The starting design is a nanobody modelled against the helices of archaeal large ribosomal subunit protein uL29, with CDR3 making most of the contact.

Target: MAKSTAELRGLSVPELEGRLVEIKSDLARERALIASGTRAEKPSKIRGMRRMVARILTIISNKKAGVKVLK

Starting nanobody: DVQLVESGGGLVQPGGSLRLSCAASGRTSSRNTMGWFRQAPGKEREFVVAIDRRGRTNDAVSLEGRFTISRDNAKNTVYLQINSLRPEDTAVYYCASIELLFGPYFTGPDDWDYWGQGTLVTVSS

Computed backbone of the complex, before any changes:
Amino acid sequence: MAKSTAELRGLSVPELEGRLVEIKSDLARERALIASGTRAEKPSKIRGMRRMVARILTIISNKKAGVKVLK
Amino acid sequence: DVQLVESGGGLVQPGGSLRLSCAASGRTSSRNTMGWFRQAPGKEREFVVAIDRRGRTNDAVSLEGRFTISRDNAKNTVYLQINSLRPEDTAVYYCASIELLFGPYFTGPDDWDYWGQGTLVTVSS
Repeated sequence: MAKSTAELRGLSVPELEGRLVEIKSDLARERALIASGTRAEKPSKIRGMRRMVARILTIISNKKAGVKVLK
Repeated sequence: DVQLVESGGGLVQPGGSLRLSCAASGRTSSRNTMGWFRQAPGKEREFVVAIDRRGRTNDAVSLEGRFTISRDNAKNTVYLQINSLRPEDTAVYYCASIELLFGPYFTGPDDWDYWGQGTLVTVSS
């Protein structure tokens, strides 16, 4: 099993926001290359990027909620 | 657009070490994540380790940290240091690249954009 969500949960909200910008940029570029015909679509890659966006947003939301709650 | 050439494979003894190299040429970008996969006989290609251009890494936990990737961006080259080799590490090792800033977390071989020809590592028993 590769390192994944545990590492992201250790990041600050600003760091997570930076990572979110990265994955959104990746998604936008991949879609543009597919639309121009430069790259064949890989549905699993697109789904993976969407899942990573959602995961980062959830972690950010949990951290913001967790500031109000001890532990 | 990107060509990947592996080198450094060979026959090694159990407990030994080996260093593989992968040189990338052609059109590369700041999104270039490079990594290593391997395929043992009769098995599917599996993720080993990856590194992005900022040095962020992800490695397969099952390999117990025995596989270390490093990167020389000036030479467009990555290296795989394999330590404490075991007979089950016998495989063809493939260099690959994926054009994503978040690339090290994409461990499925079908997601990767470019592939090298592979280099054989044989660990004698």

Numbering is sequential along each chain, not an antibody scheme. In CDR3, Leu100, Leu101, Phe102 and Phe106 cover a target surface around Ile23, Asp26 and Met49, while the binder's Asp111 and Asp113 lie by target Lys45. Arg31 in CDR1 reaches target Asp26, and CDR2 sits near target Lys3, Arg19 and Glu22. All structures, and the effect of every substitution, are computed predictions rather than measurements. Each step is compared with the best design so far, called the reference.

The first step is Thr33Ser+Leu101Gly. Thr33 in CDR1 has no lasting contact, while Leu101 rests against target Glu22 and Asp26. Predicted binding is weaker, so the starting design remains the reference. Gly101 keeps a backbone hydrogen bond to target Asp26 but loses the packing, and Ser33 stays off the target. The missing side chain is a plausible cause, though the substitutions are not tested separately.

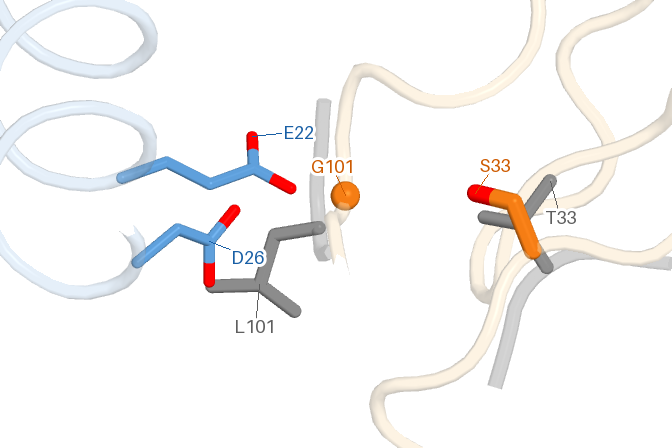
Leu101Gly and Thr33Ser, with old side chains in gray, new ones in orange, and target Glu22 and Asp26 in blue. Each close-up shows one of several predicted models, with close polar atoms joined by dashes; the description keeps to bonds found in a majority of the models.

Arg31Leu replaces an arginine that hydrogen-bonds to target Ser25, forms a salt bridge with Asp26 and lies along Arg29 despite their like charges. The modelled interface deteriorates sharply, and the variant is dropped. No reliable binding geometry emerges, probably because leucine offers neither the charge nor the hydrogen bonding this polar patch uses.

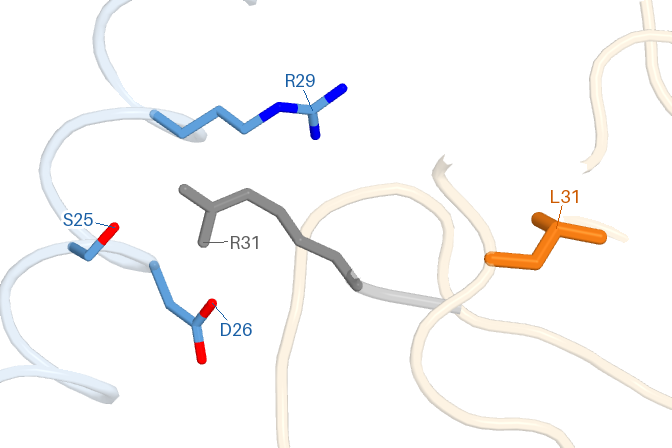
Arg31Leu overlaid on the reference pose, with target Ser25, Asp26 and Arg29.

Leu101Arg+Asp113Ser changes the leucine over target Glu22 and Asp26, and the aspartate that pairs with target Arg39, Lys42 and Lys45. This is expected to be a much weaker binder and is discarded. Its placement is uncertain. Removing an acid from that basic cluster looks costly, but the long arginine may also fit poorly.

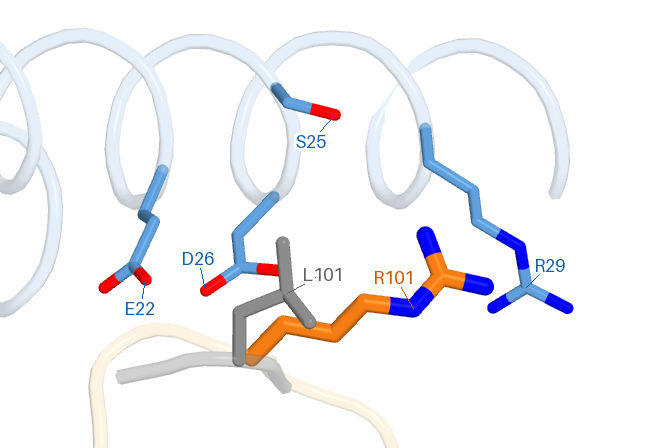
Leu101Arg overlaid on the reference pose, with target Glu22, Ser25, Asp26 and Arg29.

Pro104Ser alters a CDR3 residue with no consistent target contact. The predicted effect is positive, and this becomes the reference. Ser104 also stays clear of the target, but the binder's Glu99 gains salt bridges to target Arg29 and Arg39, and its Tyr105 meets target Met52. Releasing proline's backbone constraint may let the loop settle more favorably.

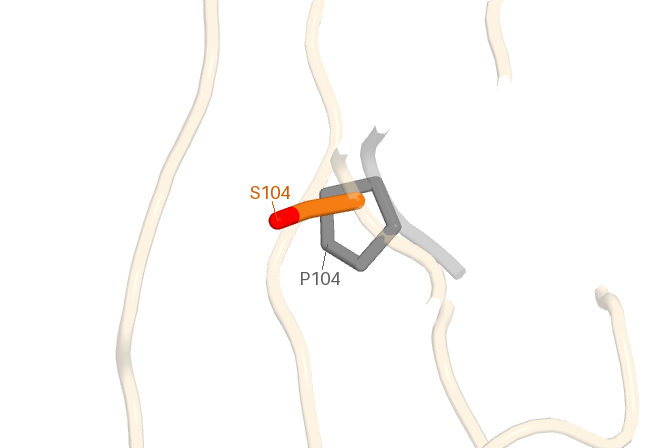
Pro104Ser, with no target residue near enough to draw.

Next is Leu100Asn+Tyr105Gln. Leu100 nestles among target Asp26, Lys45 and Met49, and Tyr105 leans on target Ser4 and Met52. The pair is predicted to weaken binding greatly and is not kept. Asn100 retains only target Met49, Gln105 just grazes target Met1, and the nanobody shifts, taking its Arg31 away from target Ser25 and Arg29. The polar amides probably cannot replace the packing of a leucine and an aromatic ring.

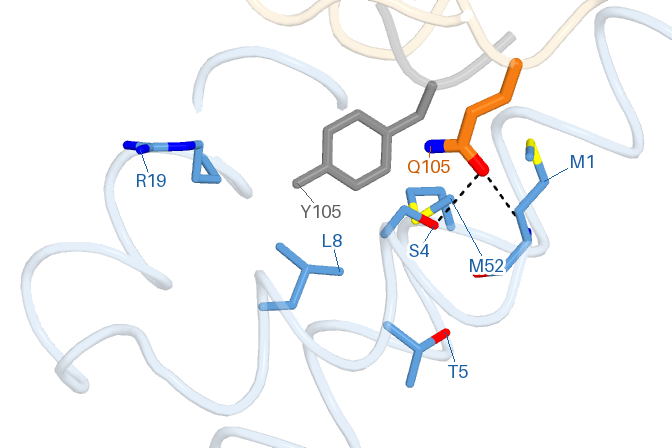
Tyr105Gln with target Met1, Ser4, Thr5, Leu8, Arg19 and Met52.

Leu101His+Gly108Asn revisits the leucine on target Glu22 and Asp26, along with a CDR3 glycine that has no regular partner. The modelled interface improves, and both substitutions enter the reference. His101 preserves the packing and backbone hydrogen bond while adding a side-chain hydrogen bond to target Asp26. Asn108 hydrogen-bonds to target Ser44. Histidine seems to suit this acidic spot by combining bulk with a donor group, though either substitution could contribute.

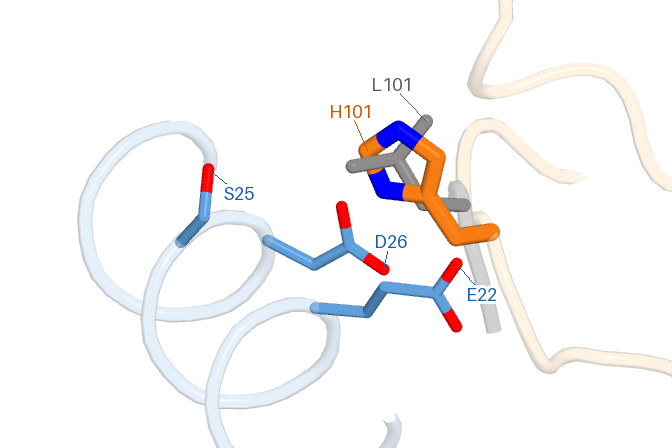
Leu101His with target Glu22, Ser25 and Asp26.

Arg31Lys+Phe106Ser changes the arginine at target Ser25, Asp26 and Arg29, and the ring covering target Gly48 and Met49. Predicted binding is far weaker, so the reference stands. The variant cannot be placed with confidence. Lysine keeps the charge but lacks arginine's flat, hydrogen-bonding head, and serine would leave a nonpolar patch uncovered. Either might be responsible.

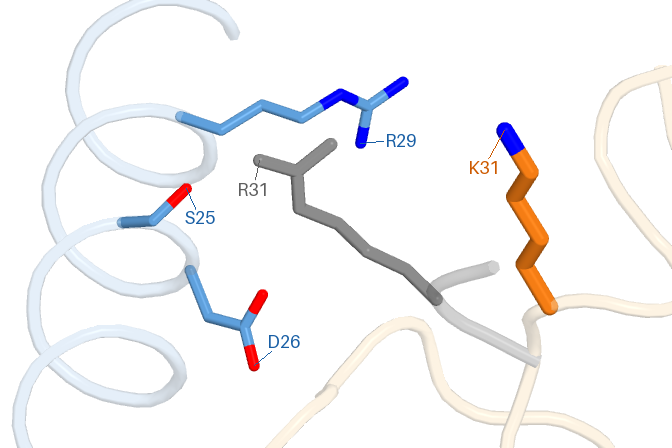
Arg31Lys overlaid on the reference pose, with target Ser25, Asp26 and Arg29.

Phe102Asn removes a ring that touches target Leu8, Arg19, Ile23 and Met52. Predicted binding is essentially unchanged, and the reference keeps phenylalanine. Asn102 only brushes target Arg19, Glu22 and Asp26. The contacts do not explain why so much packing is dispensable.

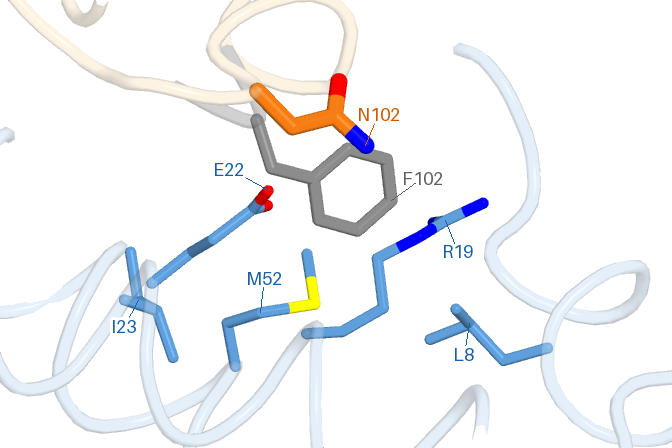
Phe102Asn with target Leu8, Arg19, Glu22, Ile23 and Met52.

In Arg54Tyr+Glu99Val, both original residues form salt bridges: Arg54 in CDR2 with target Glu22, and Glu99 with target Arg29 and Arg39. The predicted effect is strongly negative, and neither is carried forward. There is no dependable pose to inspect. Lost charge pairing is the likely reason, but this step cannot say which site matters more.

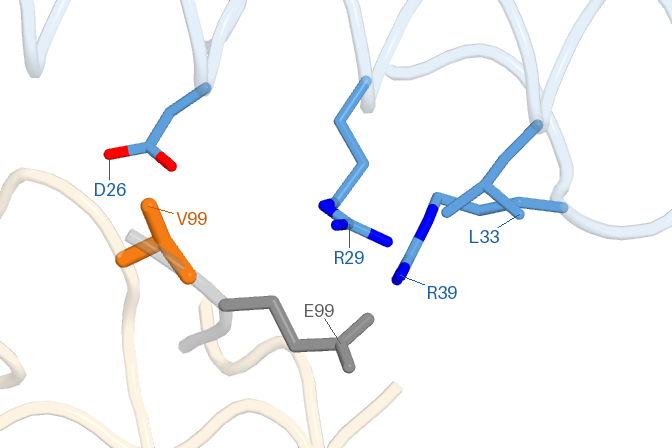
Glu99Val with target Asp26, Arg29, Leu33 and Arg39.

Thr107Gly changes a CDR3 residue that makes no persistent contact. It is predicted to weaken binding greatly, so threonine stays. The complex is no longer well defined, which direct contacts cannot explain. Glycine's flexibility may loosen the loop that presents the neighboring Phe106.

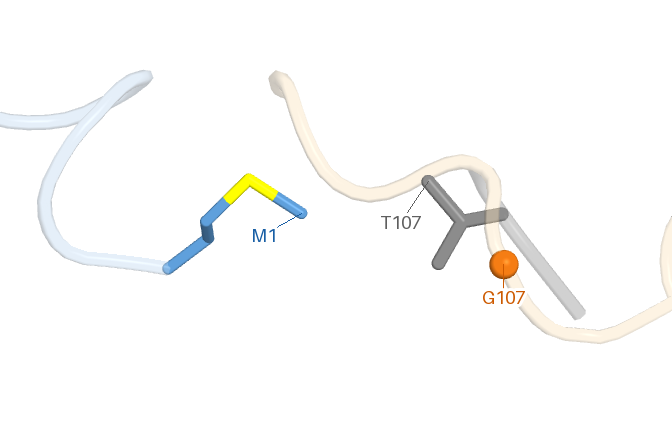
Thr107Gly overlaid on the reference pose, with target Met1.

Arg54Lys+Arg56Ser acts on CDR2. Both arginines pair with target Glu22, and Arg56 also presses against the like-charged target Arg19. The variant is expected to be a stronger binder and becomes the reference. Lys54 has no stable contact, while Ser56 hydrogen-bonds to target Glu7. Relief of repulsion near target Arg19, together with the new bond, may outweigh the lost salt bridges.

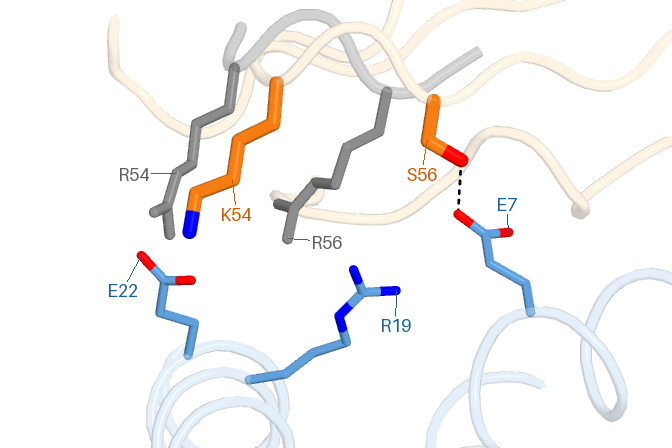
Arg56Ser and Arg54Lys with target Glu7, Arg19 and Glu22.

Asp59Pro+Leu100Asp replaces the CDR2 aspartate paired with target Lys3 and the leucine among target Asp26, Lys45 and Met49. The modelled interface deteriorates severely, and the pair is set aside. Pro59 hardly reaches target Lys3, Asp100 sits beside the like-charged target Asp26, and the binder's Ser56 loses its hydrogen bond. Repulsion and the lost salt bridge probably both count. As with asparagine earlier, a polar residue at 100 no longer packs against target Lys45.

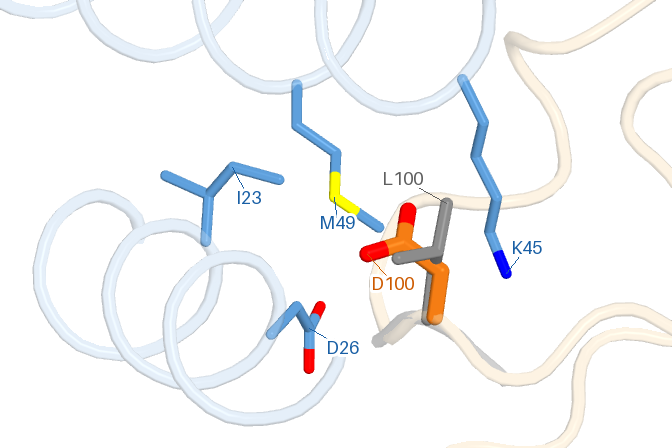
Leu100Asp with target Ile23, Asp26, Lys45 and Met49.

Asn108Ser shortens a residue that by now only skims target Ser44. The predicted effect is neutral, and asparagine is retained. Ser108 makes no lasting contact. This suggests that position 108 matters little here, and that His101 may have supplied more of their joint gain.

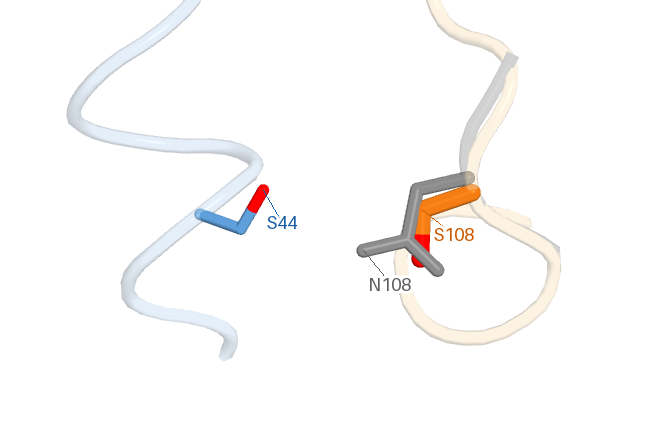
Asn108Ser with target Ser44.

Tyr105His swaps a ring that now lies on target Lys3 and Ser4 and hydrogen-bonds to Glu7. Predicted binding is much weaker, so tyrosine remains. No convincing bound arrangement is found. Histidine, like glutamine before it, may lack the surface and reach to both pack here and meet the glutamate.

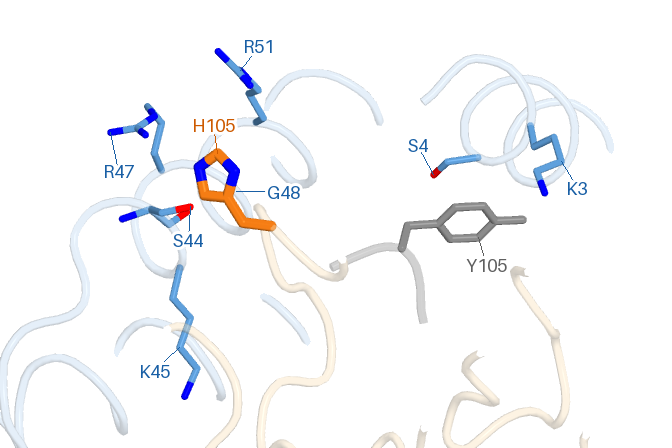
Tyr105His overlaid on the reference pose, with target residues including Lys3, Ser4, Lys45 and Gly48.

Glu99Asn+Asp111Lys changes the glutamate bridging target Arg29 and Arg39, and the aspartate that hydrogen-bonds to target Ser44 and the Lys45 backbone. This is expected to be a far weaker binder and is dropped. Its position on the target is unresolved. Removing acids and adding a lysine plausibly sets CDR3 at odds with this basic surface.

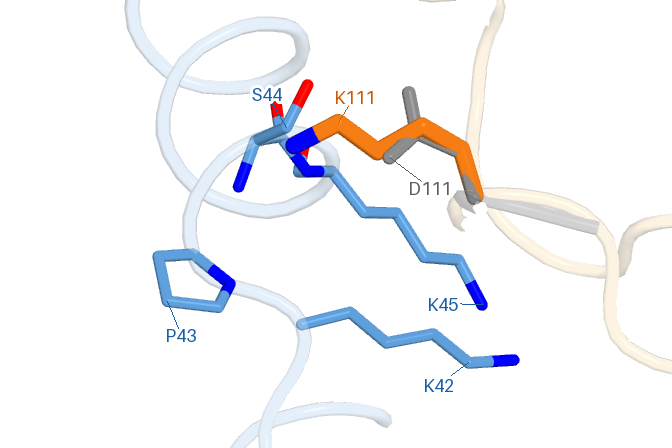
Asp111Lys overlaid on the reference pose, with target Lys42, Pro43, Ser44 and Lys45.

Glu99His changes only the partner of target Arg29 and Arg39. The predicted effect is strongly negative, and the reference holds. His99 makes just glancing contact with target Arg29, and the salt bridges are gone. This points to a need for negative charge at 99, consistent with the valine and asparagine variants.

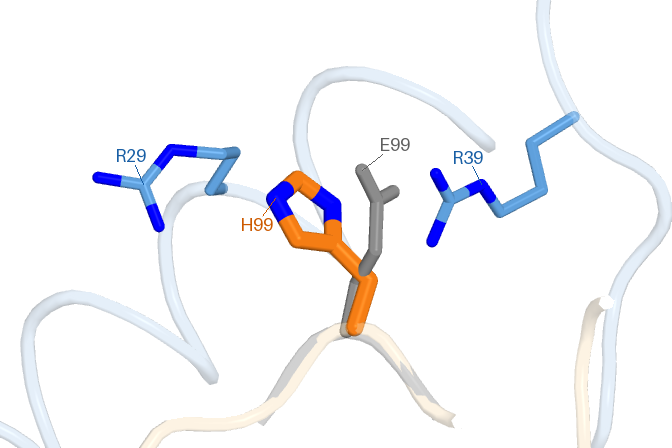
Glu99His with target Arg29 and Arg39.

The best design overall carries Arg54Lys+Arg56Ser+Leu101His+Pro104Ser+Gly108Asn. Its interface is confidently modelled, and its predicted binding is far stronger than that of the start.

Final nanobody: DVQLVESGGGLVQPGGSLRLSCAASGRTSSRNTMGWFRQAPGKEREFVVAIDRKGSTNDAVSLEGRFTISRDNAKNTVYLQINSLRPEDTAVYYCASIELHFGSYFTNPDDWDYWGQGTLVTVSS

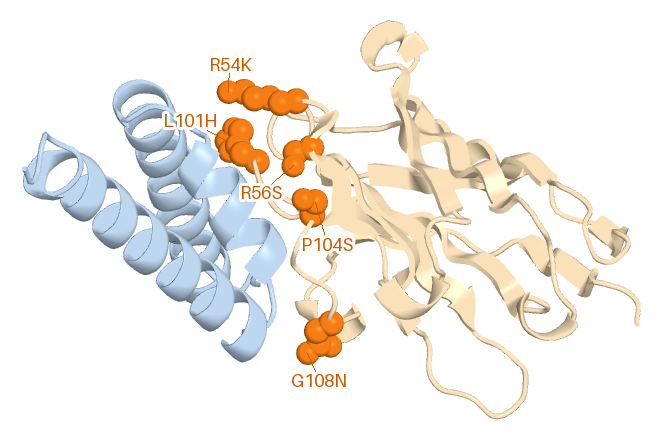
The final complex, with the target in pale blue, the binder in pale orange and side chains that differ from the start as orange spheres.

Against this target, the predictions favor acidic CDR3 residues facing the basic patch of target Arg29, Arg39, Lys42 and Lys45. The evidence is clearest for the binder's Glu99, since Asp111 and Asp113 change only alongside other positions. Around target Asp26, they favor arginine at binder position 31 and a side chain at 101 that both packs and donates a hydrogen bond, as histidine does. Tyrosine is preferred at 105, near target Ser4 and Glu7, and paired substitutions suggest keeping the nonpolar Leu100 and Phe106 over target Met49.

Elsewhere in the binder, the predictions prefer serine to proline at 104, and Lys54 with Ser56 to the original arginines. Position 102 tolerates asparagine and 108 tolerates serine. They argue against neutralizing or reversing the CDR3 acids, placing small polar residues at 100 or 106, and introducing glycine at 107 or, less certainly, at 101.